Q: What surface does this nanobody cover on its target, a DUF1797 family protein from Lactobacillales?

Target: MVDSKLKEIINRLAKTTEAEETNRTRRFARDGEDVCAVTYDPTTGSFTFEDLKRNESYEFDNIDLAAIEVFDIL

Starting nanobody: QVQLVESGGGSVQAGGSLRLSCAASGYTGSILGMAWFRQAPGKGDERVAVISGLSGWTNYADSVKGRFTISQDNAKNTVYLQMNSLKPEDTALYYCASYSIFRRGPGYDNWGQGTQVTVSS

Predicted complex (target, then binder):
């Protein structure tokens, strides 16, 4: 079975939701430069996606949606 | 086009259990995940549980952790909410909502009409 980049992104974001996690932000790079970051807020259960190049942010209530945004920008 | 129909509500004594179902029909190919909400009298909406279709990720409100379990069948067209150790404060209208693969931003694309849960002491 071929592992997908989307599955890897989901696994990295899932780590941010664990109770013991202290760093709830994951940065993703393209060509050696960070292009986005995703932060999980355990009080709301939501992910904030930041487009670092456009200085825009979006919130998602679902990890799969946040992962798709990361996948599309990379 | 997507319609969400809840079932399984009713009256139960405190300490009891109920299992709610949320069945999706119509064009369901874009549904990525589903959530259960509740609205008690005099309170705002509370998201009690969410499940993601790709990852299986779940999350629960603190008020129901350890007592409620969200799950889905293999087709991901139906989700369930198993509610155990029910308390009078769980009395509410329970309704489900769905996300679309094309949604950007917070919120939900489709909402059910809800099923009443009443827990007596």
């Amino acid at each position: 079975m071929v592992d997908s980049k989307l599955k890897e992104i989901i696994n990295r974001l899932a780590k941010t939701t664990e109770a013991e996690e202290t760093n709830r932000t994951r940065r993703f790079a393209r060509d050696g430069e960070d292009v986005c970051a995703v932060t999980y807020d355990p009080t709301t259960g939501s992910f904030t996606f930041e487009d670092l190049k456009r200085n825009e942010s979006y919130e998602f209530d679902n990890i799969d949606l946040a992962a798709i945004e990361v996948f599309d920008i990379l | 086009q997507v319609q969400l129909v809840e079932s399984g509500g009713g009256s139960v004594q405190a300490g009891g259990s109920l299992r709610l179902s949320c069945a999706a029909s119509g064009y369901t190919g874009s549904i990525l995940g589903m959530a259960w909400f509740r609205q008690a009298p005099g309170k705002g909406d509370e998201r009690v549980a969410v499940i993601s279709g790709l990852s299986g990720w779940t999350n629960y409100a603190d008020s129901v952790k350890g007592r409620f379990t969200i799950s889905q069948d293999n087709a991901k067209n139906t989700v369930y909410l198993q509610m155990n150790s029910l308390k009078p404060e769980d009395t509410a209208l329970y309704y489900c909502a769905s996300y679309s693969i094309f949604r950007r931003g917070p919120g939900y694309d489709n909402w059910g009409q809800g099923t009443q849960v009443t827990v007596s002491s």

A: It covers the target's acidic stretch from Asp61 to Leu65 and a neighboring hydrophobic patch including Ile10, Tyr40 and Phe47. Nanobody numbering is sequential along the chain. All structures and binding effects here are computed, and none has been tested experimentally.

Q: The first trial changes the nanobody's Leu32 to Arg, in CDR1. Do we lose affinity?

A: Yes, predicted affinity falls. Leu32 rests against target Asp64 and Ile68, and the variant has no reliable pose. A long, charged side chain may fit poorly there despite the nearby acid.

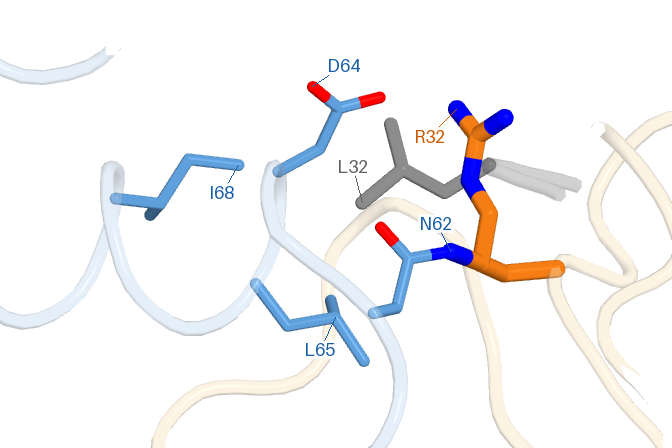
Leu32 to Arg near target Asp64 and Ile68, with the old side chain gray, the new one orange and target residues blue. Dashes in these pictures mark polar contacts in a single prediction; the text counts only contacts that most of the models share.

Q: With Ser55 to Arg in CDR2, is binding tighter or looser than for the parent, the best design so far?

A: Looser, by prediction. Ser55 only grazes target Ile10, Ile63 and Asp64. Arginine leaves the placement uncertain, perhaps for lack of room.

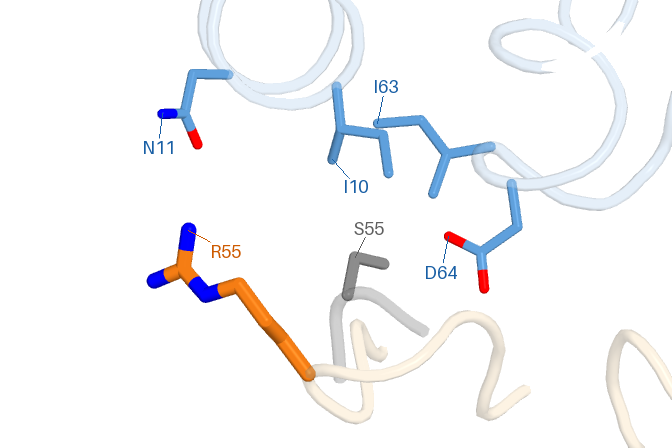
Ser55 to Arg, overlaid on the parent's pose, near target Ile10, Ile63 and Asp64.

Q: Which way does affinity move with Ser52 to Val in CDR2, plus Tyr99 to Arg and Ile101 to Val in CDR3?

A: Downward, in the model. Ser52 hydrogen-bonds to target Asn62, Tyr99 lies against target Asn62 and Leu65, and Ile101 has no steady contact. Valine lacks serine's hydroxyl, but with three mutations and no dependable pose, the cause stays open.

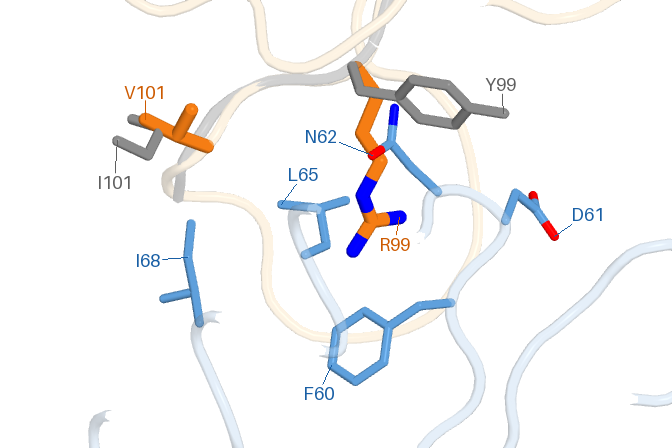
Tyr99 to Arg and Ile101 to Val, overlaid on the parent's pose, near target Asn62, Leu65 and Ile68.

Q: How do you rate Gly53 to Trp, Arg104 to Glu and Gly107 to Leu together?

A: Most likely negative for predicted affinity. Gly53's backbone bonds to target Asp64, Arg104 brushes target Glu69, and Gly107 makes no lasting contact. The variant's pose is unresolved; added bulk or repulsion between acids could be responsible.

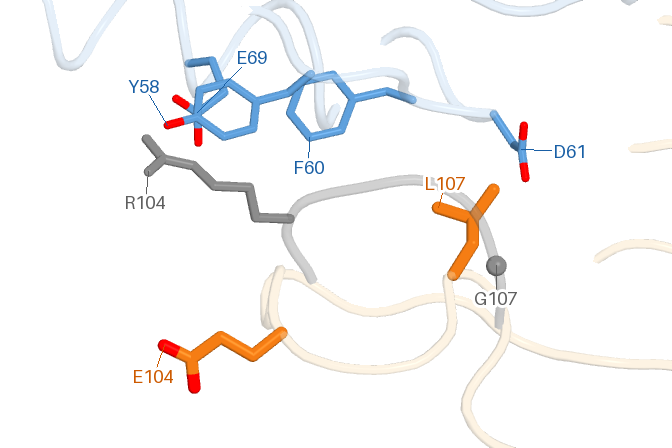
Gly107 to Leu and Arg104 to Glu, overlaid on the parent's pose, near target Asp61 and Glu69.

Q: Does Ser52 to Asn make a stronger or weaker binder?

A: Weaker, as computed, with no convincing pose. Asparagine is also polar, but may be too large to reproduce serine's hydrogen bond to target Asn62.

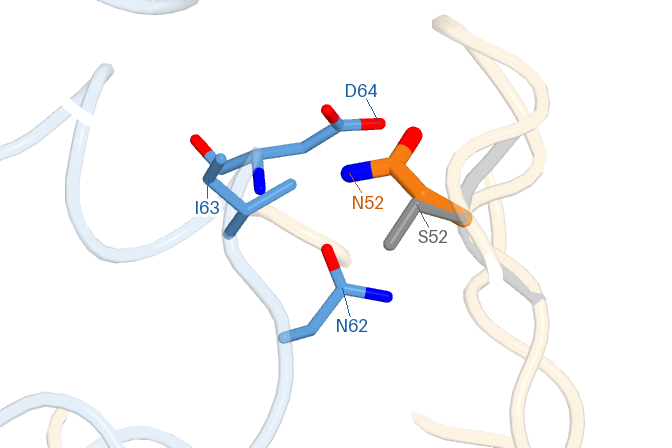
Ser52 to Asn, overlaid on the parent's pose, near target Asn62 and Asp64.

Q: Does Arg104 to Ile cost affinity?

A: Yes, a loss is predicted, and the pose becomes uncertain. Arg104's faint contact with target Glu69 explains little, though its positive charge may suit this acidic surface.

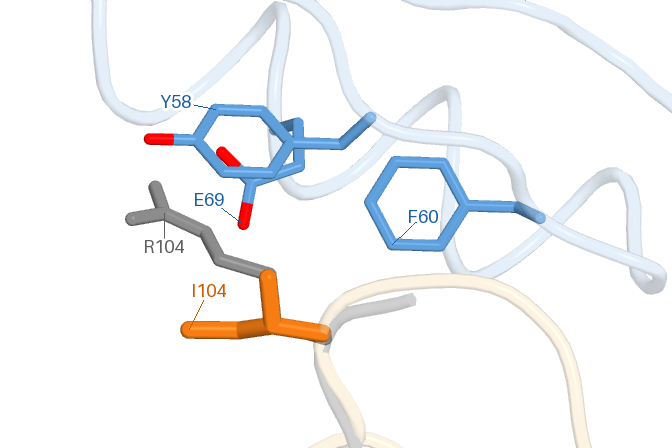
Arg104 to Ile, overlaid on the parent's pose, near target Phe60 and Glu69.

Q: Is binding tighter or looser with Gly53 to Ser alone?

A: Tighter, in the prediction, so this becomes the parent. Position 53 loses its backbone bond to target Asp64 and makes no steady contact, while the nanobody's Tyr108 gains packing on target Asp61. The benefit may be indirect, with serine restraining CDR2.

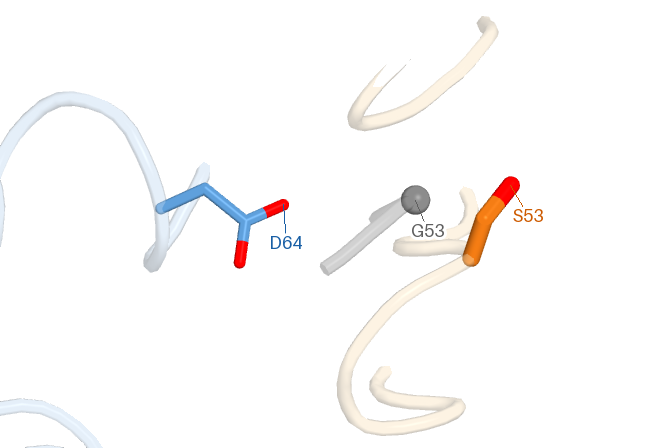
Gly53 to Ser beside target Asp64.

Q: Where does Val50 to Leu, in CDR2, take affinity?

A: Upward, as modeled, and the mutation carries forward. Valine scarcely reaches target Asp61 and Asn62, whereas the longer leucine settles against Asn62. That plausibly fills a gap, although framework Arg47 stops packing on target Asp61.

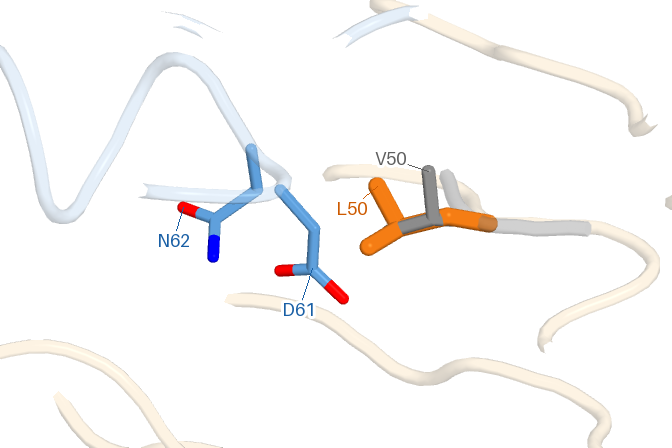
Val50 to Leu beside target Asp61 and Asn62.

Q: How would you rate Ser52 to Tyr, Ser55 to Pro and Tyr99 to Asn together?

A: Strongly negative, by prediction, with no trustworthy pose. In this parent, Ser52 and Tyr99 both hydrogen-bond to target Asp64, which Ser55 grazes. The mutations may disrupt that cluster, but none can be singled out.

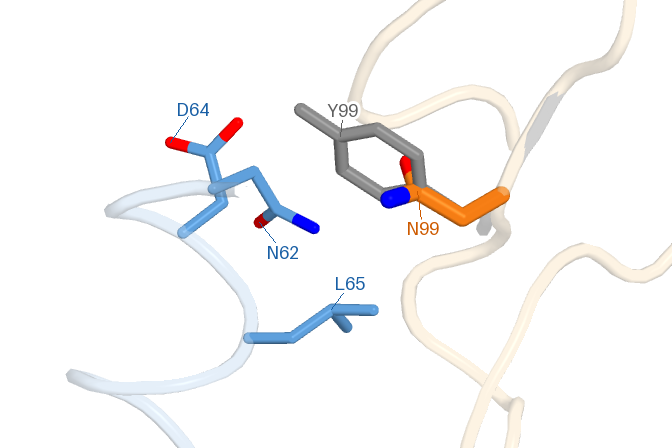
Tyr99 to Asn, overlaid on the parent's pose, near target Asn62, Asp64 and Leu65.

Q: Is the binder stronger or weaker with Leu50 to Tyr?

A: Much weaker, as computed. Leucine's fit against target Asn62 gives way to an unsettled pose. This space seems to suit something longer than valine but smaller than an aromatic ring.

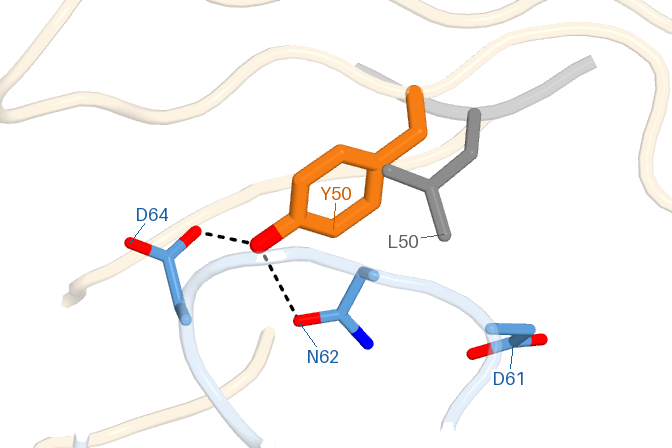
Leu50 to Tyr near target Asp61, Asn62 and Asp64.

Q: Do we lose affinity with Tyr99 to Trp?

A: Yes, predicted affinity falls sharply. Tryptophan keeps tyrosine's packing on target Asn62, Asp64 and Leu65, and its hydrogen bond to Asp64. Elsewhere, the nanobody's Asn59 loses its bond to target Tyr40, and Pro106 leaves target Glu59. The larger ring may displace neighboring parts of the interface.

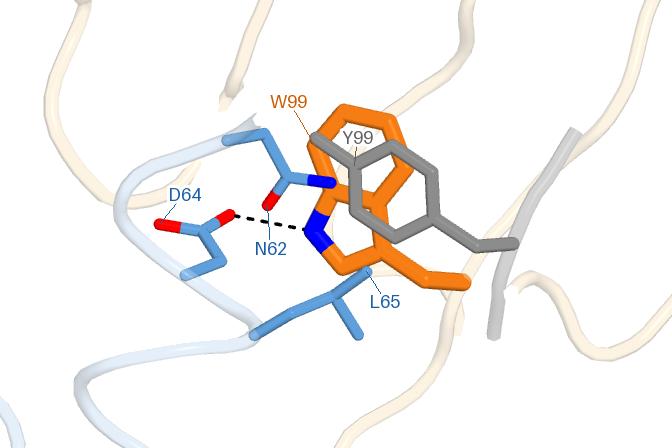
Tyr99 to Trp beside target Asn62, Asp64 and Leu65.

Q: Does Leu54 to Arg, in CDR2, tighten or loosen binding?

A: It loosens predicted binding greatly, leaving no credible pose. Leu54 sits against target Val2 and Ile10, hydrophobic partners that probably accommodate a charge poorly.

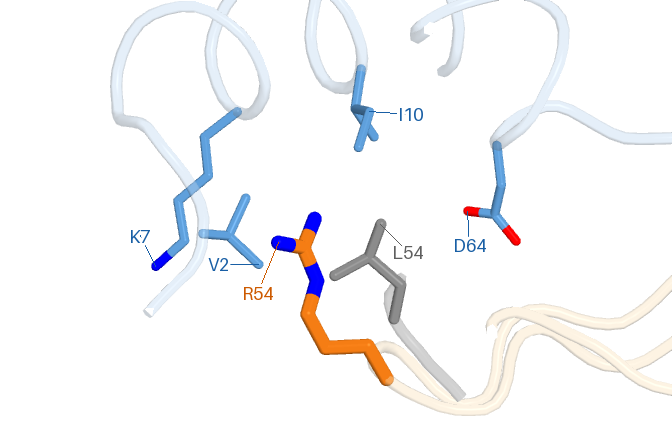
Leu54 to Arg, overlaid on the parent's pose, near target Val2, Lys7 and Ile10.

Q: Which direction does affinity take with Tyr99 to Arg alone?

A: Steeply downward, in the model. Arginine keeps only the packing on target Leu65 and forms no salt bridge. Ser52 switches its hydrogen bond from target Asp64 to Asn62, Leu50 leaves target Asn62, and Arg47 loses a bond to target Asp61's backbone. New packing by Leu32 and Ser52 apparently cannot compensate.

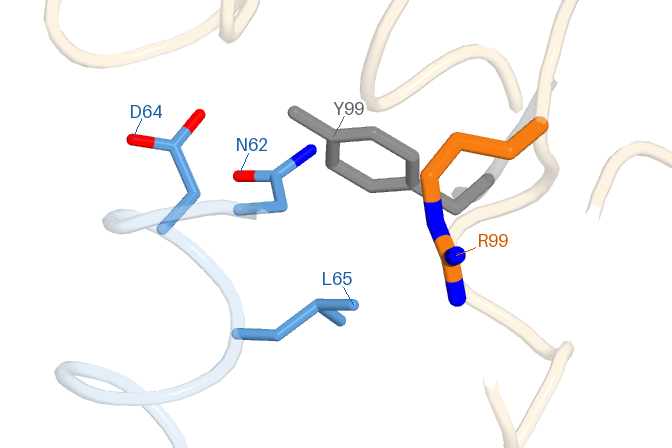
Tyr99 to Arg beside target Asn62, Asp64 and Leu65.

Q: What is your rating for Leu32 to Ala, Tyr99 to Lys and Pro106 to Leu together?

A: Strongly positive for predicted affinity, making this the parent. The pose shifts. Ala32 trades packing on target Asp64 for target Leu65 and a backbone bond to Asn62. Lys99 gives up target Asn62 and Asp64, keeps Leu65, and forms a salt bridge with Asp61. Leu106 extends proline's packing on target Glu59 and Phe60 to Asp61.

Ser52 now bonds to target Asn62 and Ile63's backbone instead of Asp64. The smaller residue at 32 may let lysine reach its partner, but no mutation can be credited individually.

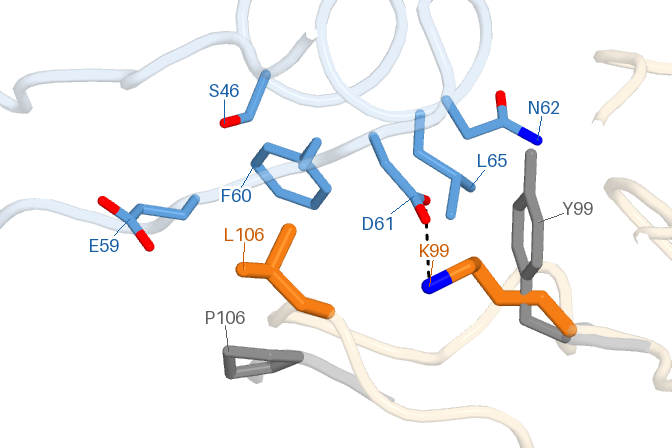
Pro106 to Leu and Tyr99 to Lys, with the old binder overlaid on the new pose, near target Glu59, Asp61 and Leu65.

Q: Is Arg104 to Leu stronger or weaker?

A: Weaker, by prediction. Arg104 now lies against target Tyr58 and Phe60, hydrogen-bonds to Tyr58 and forms a salt bridge with Glu69. Leucine touches all three but makes neither polar interaction, suggesting that packing alone is insufficient.

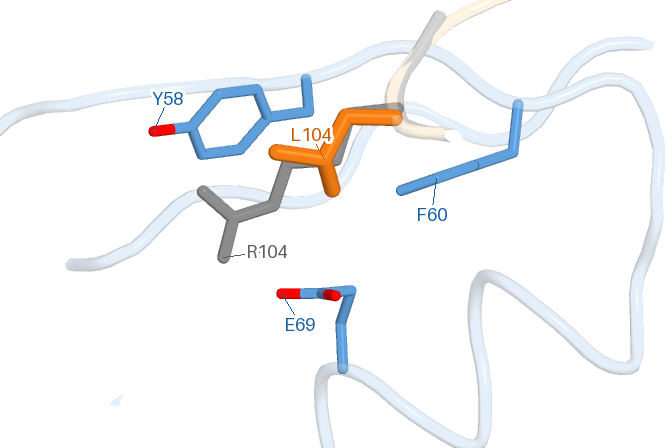
Arg104 to Leu beside target Tyr58, Phe60 and Glu69.

Q: Is affinity lost with Arg104 to Ser?

A: Yes, computed affinity drops. Short, neutral serine only skims target Phe60, giving up arginine's packing and polar bonds alike. Arg47 also stops packing on target Asp61.

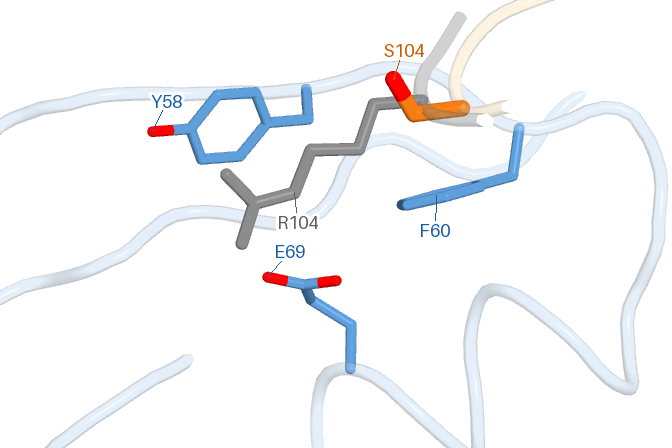
Arg104 to Ser near target Tyr58, Phe60 and Glu69.

Q: Does the Ser52 to Gly variant bind more tightly or loosely?

A: Far more loosely, as modeled. Serine's bonds to target Asn62 and Ile63's backbone disappear, and glycine hardly meets target Asn62 or Asp64. Ile101 gains contact with target Ile68, apparently too little to replace the hydroxyl.

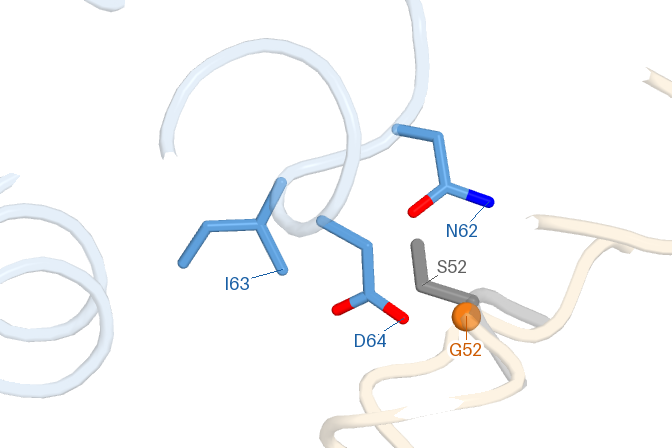
Ser52 to Gly beside target Asn62, Ile63 and Asp64.

Q: How does affinity move with Ser53 to Gly, Trp57 to Phe and Leu106 to Ile?

A: Far downward, by prediction. Gly53 loses the backbone bond to target Asp64 that Ser53 makes in this parent. Phe57 keeps target Thr17 and Ile63 but loses Tyr40 and Phe47, and Ile106 loses target Phe60. Reduced aromatic packing may contribute, though the effects cannot be separated.

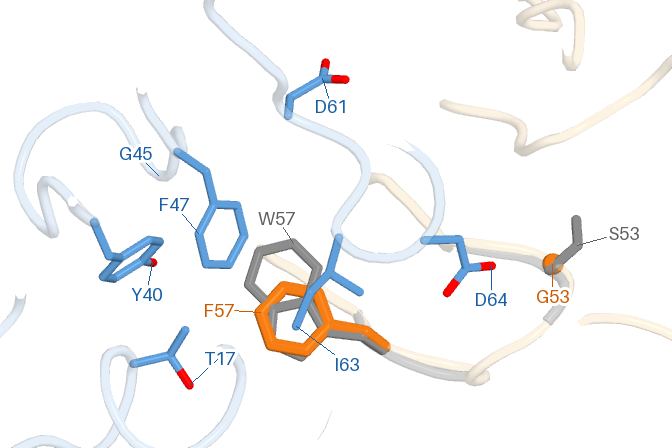
Trp57 to Phe and Ser53 to Gly near target Tyr40, Phe47 and Asp64.

Q: How do Ser53 to Asn, Arg104 to Tyr and Leu106 to Phe rate together?

A: Strongly negative, as computed. Asn53 keeps the backbone bond to target Asp64, and Phe106 adds contact with target Ser46. Tyr104 loses target Tyr58 and replaces the salt bridge to Glu69 with a hydrogen bond. The missing charge fits the earlier results at 104, but is not isolated here.

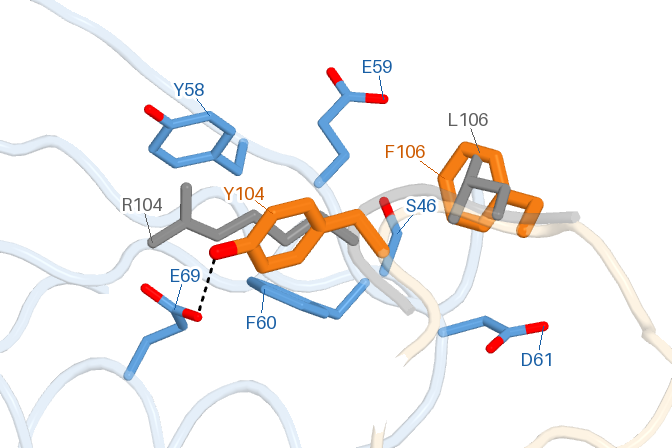
Arg104 to Tyr and Leu106 to Phe near target Ser46, Tyr58, Phe60 and Glu69.

Q: Which design is best overall?

A: The one combining Leu32 to Ala, Val50 to Leu, Gly53 to Ser, Tyr99 to Lys and Pro106 to Leu. It has a confidently modeled interface and is predicted to bind far better than the start.

Final nanobody: QVQLVESGGGSVQAGGSLRLSCAASGYTGSIAGMAWFRQAPGKGDERVALISSLSGWTNYADSVKGRFTISQDNAKNTVYLQMNSLKPEDTALYYCASKSIFRRGLGYDNWGQGTQVTVSS

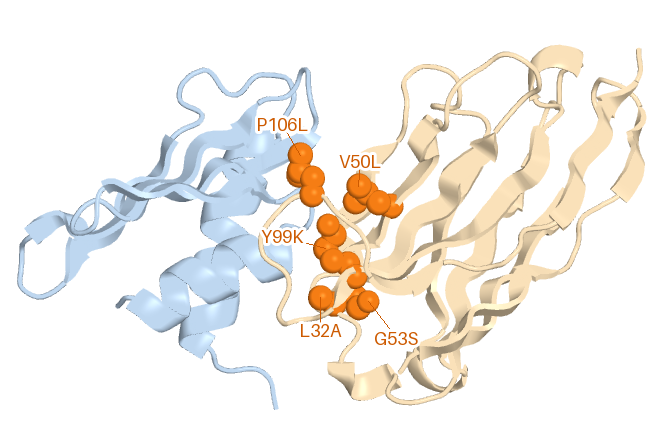
The final complex, target pale blue and binder pale orange, with side chains that differ from the start as orange spheres.

Q: What does this target want from a binder?

A: The predictions favor well-placed positive charges: Arg47 and Lys99 at target Asp61, and Arg104 at target Glu69. They favor serines at 52, 53 and 55, bonding through side chain or backbone to the target's Asn62 to Asp64 stretch. Packing comes from Leu54 on target Val2 and Ile10, Trp57 on target Tyr40 and Phe47, and Leu50 and Leu106 around target Asp61. Ala32, Lys99 and Leu106 are supported only as a set.

The predictions argue against arginine at 32, 54, 55 or 99, tyrosine at 50, tryptophan at 99, and replacing Ser52 or Arg104. Even on this acidic surface, positive charge seems to help only where it fits and reaches a partner.